The site on this cold shock domain-containing protein from Bacillus mycoides posed a problem of mixed chemistry. Its strands and loops offered glycine, proline and other nonpolar surface, interspersed with acids, lysines and amides. A binder had to cover the nonpolar parts without stripping water from polar groups that it could not pair.

The target sequence was: MKTTGVCSWFQVEKGYGFIKADSGEENIFVHHTQIYSKGLKNLTVGEPLEFELTIDPNGKKIAENVTGPNGASVQGK

The starting antibody Fv was: VH: QVQLVESGGGLVKPGGSLRLSCAASGFTLSDHAISWVRQAPGKGLEWVGRILGKDNSFTTDYAAPVKGRFTFSRDDSKNTLYLQMSSLKTEDTALYYCTTLQIDYGEDYTWKSYWGQGTLVTVSS VL: DIQMTQSPSSLSASVGDRVTITCRASQSVSSFLNWYQQKPGKAPKFLIYAISNLAGGVPSRFRGSGSGTDFTLTISSLQPEDFATYYCQQANISSTTFGQGTKVEIK

Predicted starting complex, target first:
Amino acid sequence: MKTTGVCSWFQVEKGYGFIKADSGEENIFVHHTQIYSKGLKNLTVGEPLEFELTIDPNGKKIAENVTGPNGASVQGK
Amino acid sequence: QVQLVESGGGLVKPGGSLRLSCAASGFTLSDHAISWVRQAPGKGLEWVGRILGKDNSFTTDYAAPVKGRFTFSRDDSKNTLYLQMSSLKTEDTALYYCTTLQIDYGEDYTWKSYWGQGTLVTVSS
Amino acid sequence: DIQMTQSPSSLSASVGDRVTITCRASQSVSSFLNWYQQKPGKAPKFLIYAISNLAGGVPSRFRGSGSGTDFTLTISSLQPEDFATYYCQQANISSTTFGQGTKVEIK
């Protein structure tokens, strides 16, 4: 399900982080392989994101196909 | 430099079809999301739809008023996106823009919008 | 569908004035509340994204704020190049809607 949110935090050296959805869902996992970036595949805290929220069979919340506004590249600092 | 040029607008009767083009230069079209926004004469902006780049499997989204009637296609050899419009209605009369948001690496990694000049579609008896 | 209603529909102001434009949504919207600027005969320009963040190249006199259903765009000291029509936009899940626009004219 496509939704919006902001980056909560991202560990550049480990290549993953978490998103808080605008709907209130927290601790949504994001792996760098799901990030669309024309720069580095990382996220800045507070950065606005579009993504697909997937909940796996074990209840883990995962962000897929993560972009910036209107499908644009994330900041990629 | 990033440029977008729309073309293919014209006069068409209700129920007719028309294909708009969005020709890109200064970047590779298939690598970026492209949106379409229309503006009826003297009116405000209305979102039409969006196609994502190849890294996002060219996923498309269409606004409810045009879903099922408008379809994206592309010719990557010409760096051009097409908007195929069918079953046109008088309420589709508008100036149609294609637009993209890209990171401005020289401006602290903020998003900047790029737009074409628009192409006018008139749907009238 | 979420309706976005801007107030006022138009206003007249002088260079140096503080201008405030409001945008009200018919239901609570996401943080993806954006603002666009459009001058006559020109394509729109992305002005503010996610309520309060300036797009690239936008001067700091522009400020966005708000939450829930009520949002504002403020121009702290109006400049000659700011006479334009301003649109708010919500980019919620599976829909995107613009407000009807607010025209800012020279007094």

Residues are numbered sequentially along each chain, without an antibody numbering scheme. All structures and binding effects here are model predictions, and none is an experimental finding. Each mutant was made from, and compared with, the best design so far, called the incumbent.

## Heavy L101M and I103L

The variant with heavy L101M and I103L was predicted to bind less strongly than the starting design. In CDR-H3, L101 had rested against target P69 and N70, and I103 against target V74 and Q75. The mutant could not be placed reliably. Both changes preserved hydrophobicity, so shape may have mattered at one or both positions.

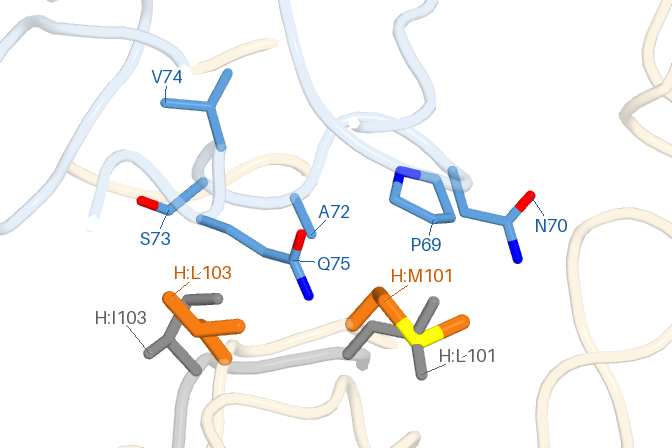
Heavy L101M and I103L near target P69, N70, V74 and Q75, with old side chains gray, new ones orange and target residues blue. Dashes in these pictures mark polar contacts in a single prediction; the discussion ignores those that don't recur across predictions.

## Heavy N56L

The binder carrying heavy N56L was computed to bind more favorably than the incumbent. In CDR-H2, asparagine had only grazed target Y36, N65 and T67, whereas leucine settled against them. Its nonpolar branch plausibly suited the tyrosine ring and threonine methyl better than an amide did. Elsewhere, heavy Y109 gained contact with target Q75, and heavy Y105 lost its packing against target G39. The change was kept.

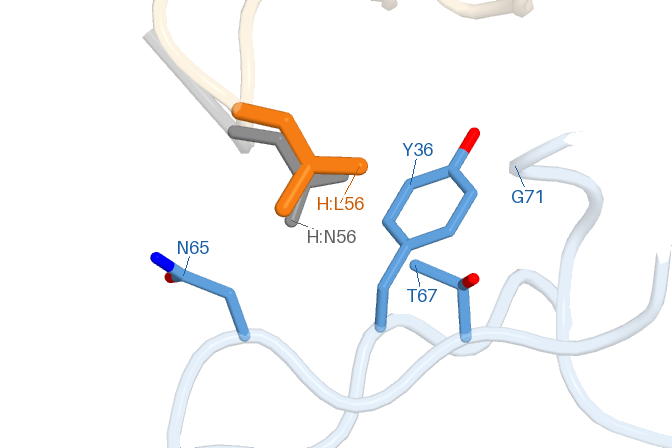
Heavy N56L beside target Y36, N65 and T67.

## Heavy A33L and light I93F

Following heavy A33L and light I93F, the complex showed severely impaired predicted binding. A33, in CDR-H1, had lain against target G71, and I93, in CDR-L3, against target K2, T3 and E50. No dependable structure emerged. Both changes added bulk, and an alanine facing a glycine may have had little room to grow, but neither change was tested alone.

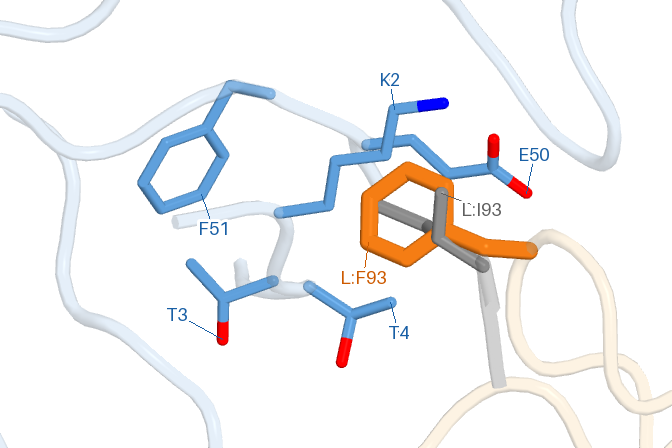
Light I93F near target K2, T3 and E50.

## Heavy Y105W and D108R

The heavy Y105W and D108R variant was expected to bind less strongly. In CDR-H3, tryptophan pressed against target K38 and G39, which tyrosine had only brushed. Arginine found no stable partner, whereas D108 had marginal contact with target K77. Reversing the charge near that lysine may have outweighed the added packing, although the two effects could not be separated.

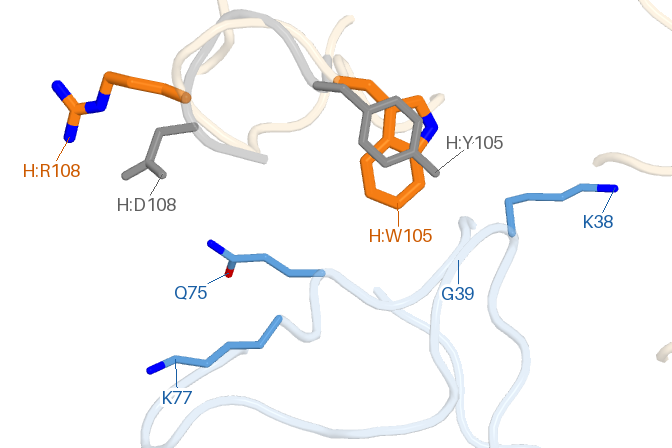
Heavy Y105W and D108R with target K38, G39, Q75 and K77.

## Heavy L56Q

In computed binding, the binder carrying heavy L56Q compared very unfavorably with the incumbent. Leucine had covered target Y36, N65 and T67, and with glutamine the complex had no trustworthy arrangement. Glutamine had ample reach but a polar tip, suggesting that this patch favored hydrocarbon rather than length alone.

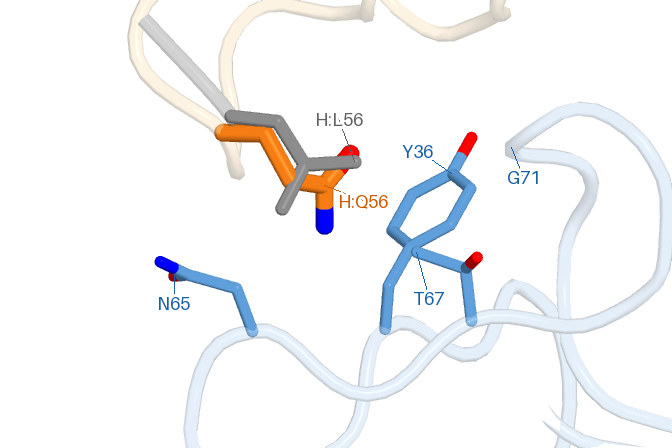
Heavy L56Q near target Y36, N65 and T67.

## Heavy R50N and L101N

Following heavy R50N and L101N, predicted binding fell sharply. R50, in CDR-H2, had formed a salt bridge with target E50 and leaned on target N70, though it also sat near the like charge of target K2. L101 had contacted target P69 and N70. The mutant could not be positioned with confidence. Losing the charge pair, the nonpolar cover over proline, or both could explain the drop.

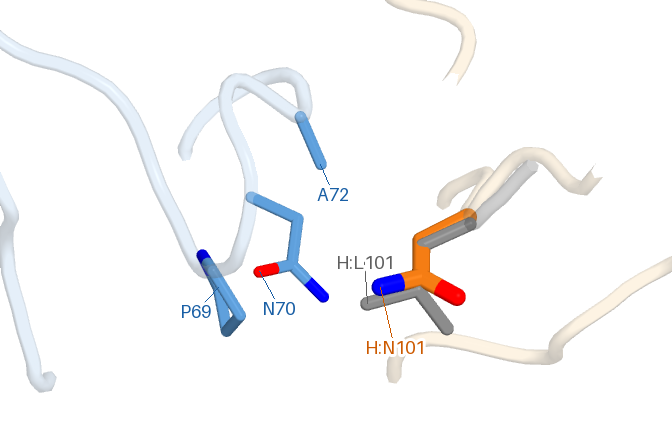
Heavy L101N near target P69, N70 and A72.

## Light S30G and I93V

The light S30G and I93V variant was predicted to bind more strongly. In CDR-L1, serine had sat against target D22, which glycine scarcely reached. Valine made no lasting contact, giving up those of isoleucine with target K2, T3 and E50. Contacts therefore did not explain the gain, though smaller residues may have let the loops settle more easily. Both changes were carried forward.

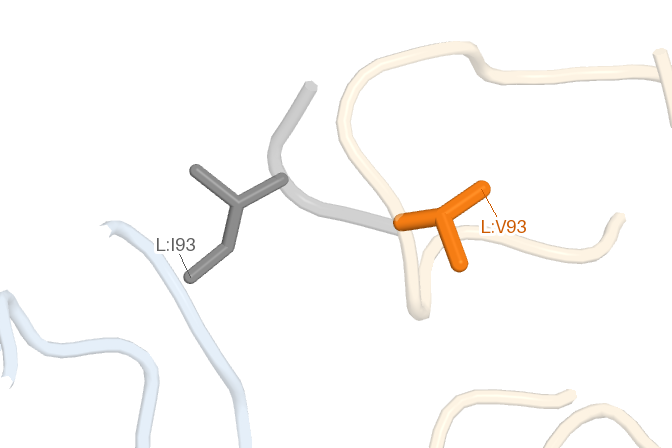
Light I93V, with the old binder laid onto the new pose and no target residue close enough to draw.

## Heavy L56N

The binder carrying heavy L56N was computed to bind far less favorably than the incumbent. The restored asparagine again only skimmed target Y36, N65 and T67, where leucine had fitted closely. Together with the glutamine result, this supported a preference for a nonpolar side chain over an amide here.

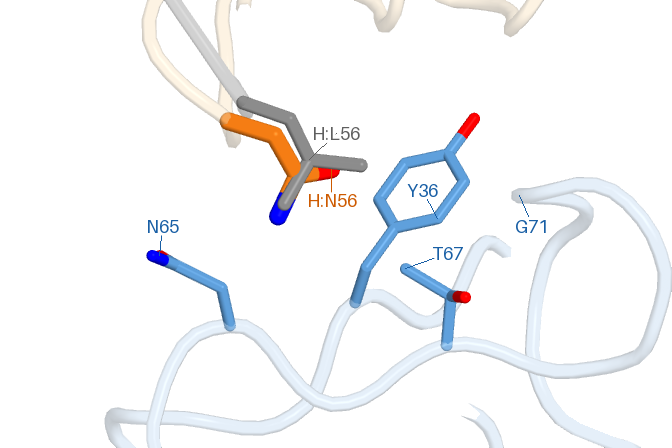
Heavy L56N beside target Y36, N65 and T67.

## Heavy W111Y and light N53S

Following heavy W111Y and light N53S, the complex showed improved predicted binding. In CDR-H3, tryptophan had spanned target P48, P69, V74 and Q75. Tyrosine met target P69, A72 and Q75 and preserved the hydrogen bond to the target S73 backbone, while heavy I103 lost touch with target V74. The smaller ring may have fitted this loop better. Light position 53, in CDR-L2, had no steady contact before or after, but an indirect contribution remained possible. Both changes were kept.

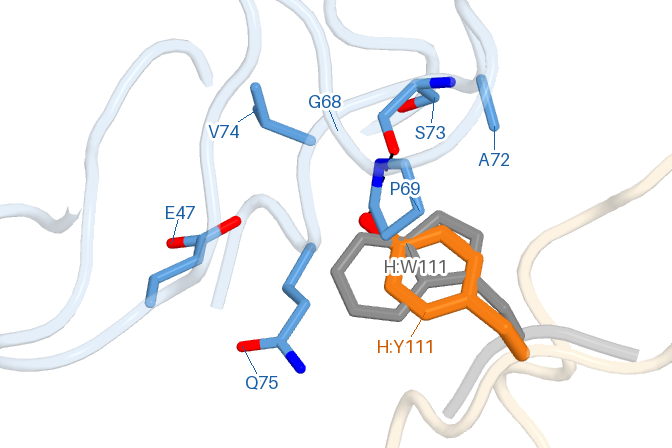
Heavy W111Y among target P69, A72, S73, V74 and Q75.

## Heavy I103Y and Y111N

The heavy I103Y and Y111N variant was expected to bind much less strongly. I103 had lain along target S73 and Q75, while Y111 had supplied both ring packing and the bond to the target S73 backbone. The modelled placement was unreliable. Asparagine was likely too short to do both jobs, and tyrosine at 103 may have crowded the same loop.

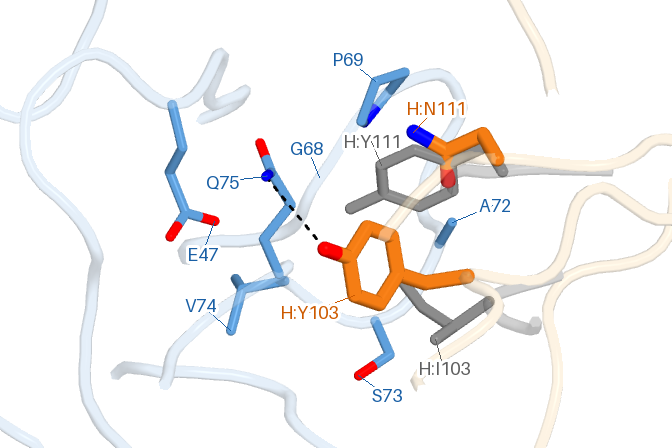
Heavy Y111N and I103Y near target P69, A72, S73 and Q75.

## Heavy Y111D

The binder carrying heavy Y111D was computed to bind much less favorably, and no credible pose was found. This change alone removed the ring that had met target P69, A72 and Q75 and the hydrogen bond donor facing target S73. A short carboxylate would be costly to bury there, and nearby target E47 may have repelled it.

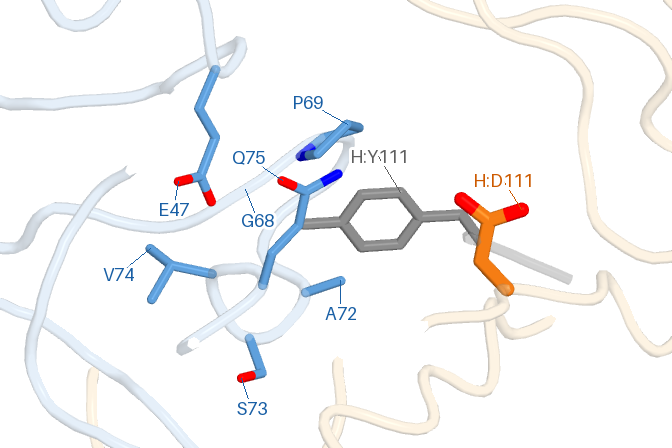
Heavy Y111D, with the variant laid onto the earlier design's pose, near target E47, P69 and S73.

## Heavy Y109M and light F32W

Following heavy Y109M and light F32W, predicted binding was greatly impaired. In CDR-H3, methionine lost tyrosine's contact with target K77 but stayed against Q75, adding a backbone hydrogen bond. In CDR-L1, tryptophan retained phenylalanine's contacts with target T4, P48, L49 and P69, but exchanged E50 for G68. Light Y49 gained a hydrogen bond to target Q75, and heavy Y105 lost one to the target G39 backbone. These trades did not clearly explain so large a loss.

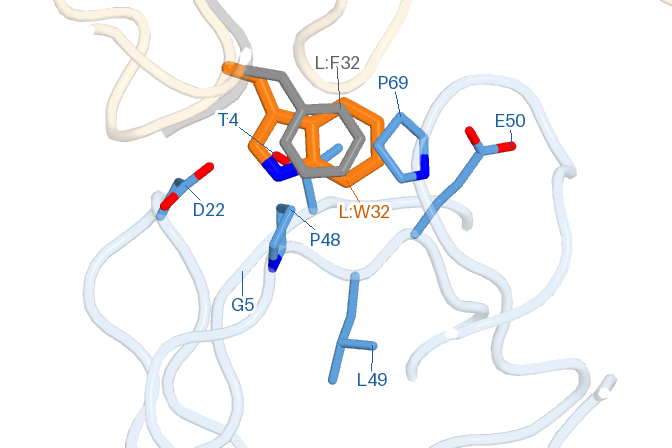
Light F32W among target T4, P48, L49, E50 and P69.

## Light N92Y

The light N92Y variant was predicted to bind more strongly. In CDR-L3, asparagine had hardly met target T4, whereas tyrosine lay against target D22. Light A91 gained a backbone hydrogen bond to target K2, although heavy D61 lost its salt bridge to that lysine and light F32 lost contact with target P69. The ring's reach and the new bond apparently outweighed those losses. This mutant became the incumbent.

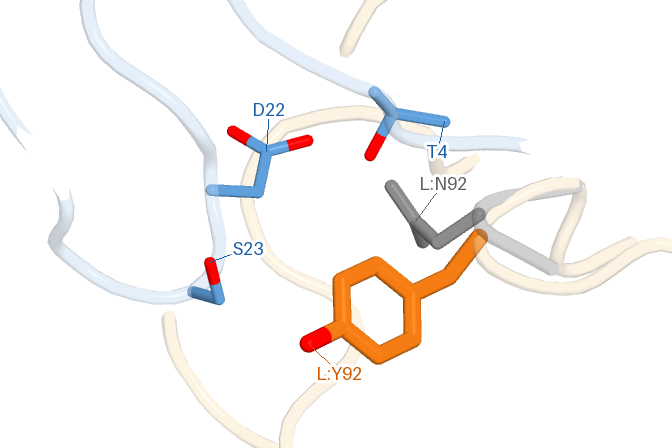
Light N92Y near target T4, D22 and S23.

## Heavy Y111W and light V93I

In computed binding, the binder carrying heavy Y111W and light V93I compared unfavorably with the incumbent. Tryptophan kept the bond to the target S73 backbone and spread onto P48, G68 and V74, leaving A72. Isoleucine, like valine, only brushed target K2, but the bond from light A91 to that lysine disappeared. Broader contact evidently did not ensure a better prediction, though either reversion could have been responsible.

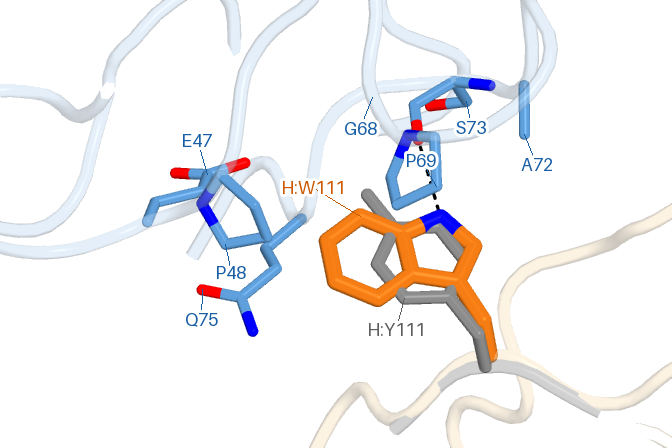
Heavy Y111W among target P48, G68, P69, S73 and Q75.

## Heavy L101I and light A91H

Following heavy L101I and light A91H, the complex showed a large loss of predicted binding. Isoleucine contacted target N70 in place of P69, while light F32 regained P69. Histidine hydrogen-bonded to target E50, but alanine's backbone bond to target K2 was gone. Altered branching at heavy 101 or crowding at light 91 may have disturbed the fit.

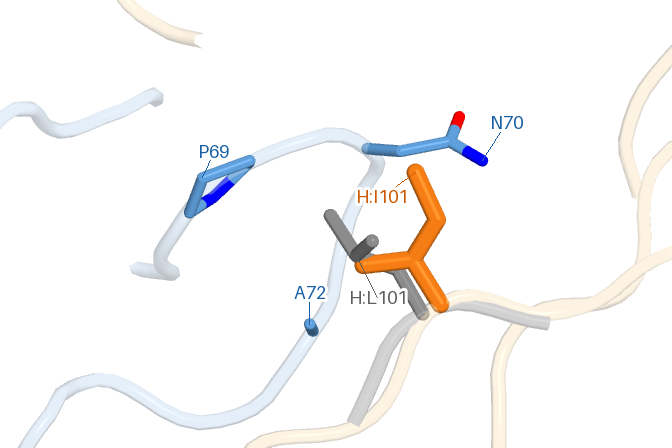
Heavy L101I near target P69, N70 and A72.

## What the target favored

The best design was the light N92Y mutant, which also carried heavy N56L and W111Y and light S30G, N53S and I93V. Its modelled interface was confident, and its predicted binding far exceeded that of the start.

Its sequence was: VH: QVQLVESGGGLVKPGGSLRLSCAASGFTLSDHAISWVRQAPGKGLEWVGRILGKDLSFTTDYAAPVKGRFTFSRDDSKNTLYLQMSSLKTEDTALYYCTTLQIDYGEDYTYKSYWGQGTLVTVSS VL: DIQMTQSPSSLSASVGDRVTITCRASQSVGSFLNWYQQKPGKAPKFLIYAISSLAGGVPSRFRGSGSGTDFTLTISSLQPEDFATYYCQQAYVSSTTFGQGTKVEIK

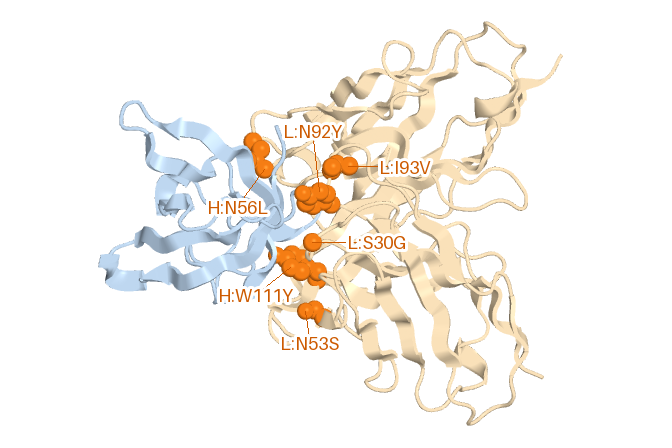
The final complex, with the target pale blue, the binder pale orange and side chains differing from the start as orange spheres.

The predictions most clearly favored nonpolar leucine at heavy 56 against target Y36, N65 and T67, an aromatic hydrogen bond donor at heavy 111 beside target P69 and S73, and tyrosine at light 92 against target D22.

With less direct support, they favored retaining aliphatic heavy L101 and I103 against target P69 and Q75, aromatic heavy Y109 along target Q75 and K77, and light F32 over target T4, P48, L49 and E50. Polar anchors also persisted: heavy R50 and D31 formed salt bridges with target E50 and K38, respectively, and light S31 hydrogen-bonded to target D22.

The predictions argued against amides at heavy 56 and short polar or acidic residues at heavy 111. More tentatively, because those changes came in pairs, they favored keeping heavy 33 and light 30, 91 and 93 small, and avoiding a positive charge at heavy 108.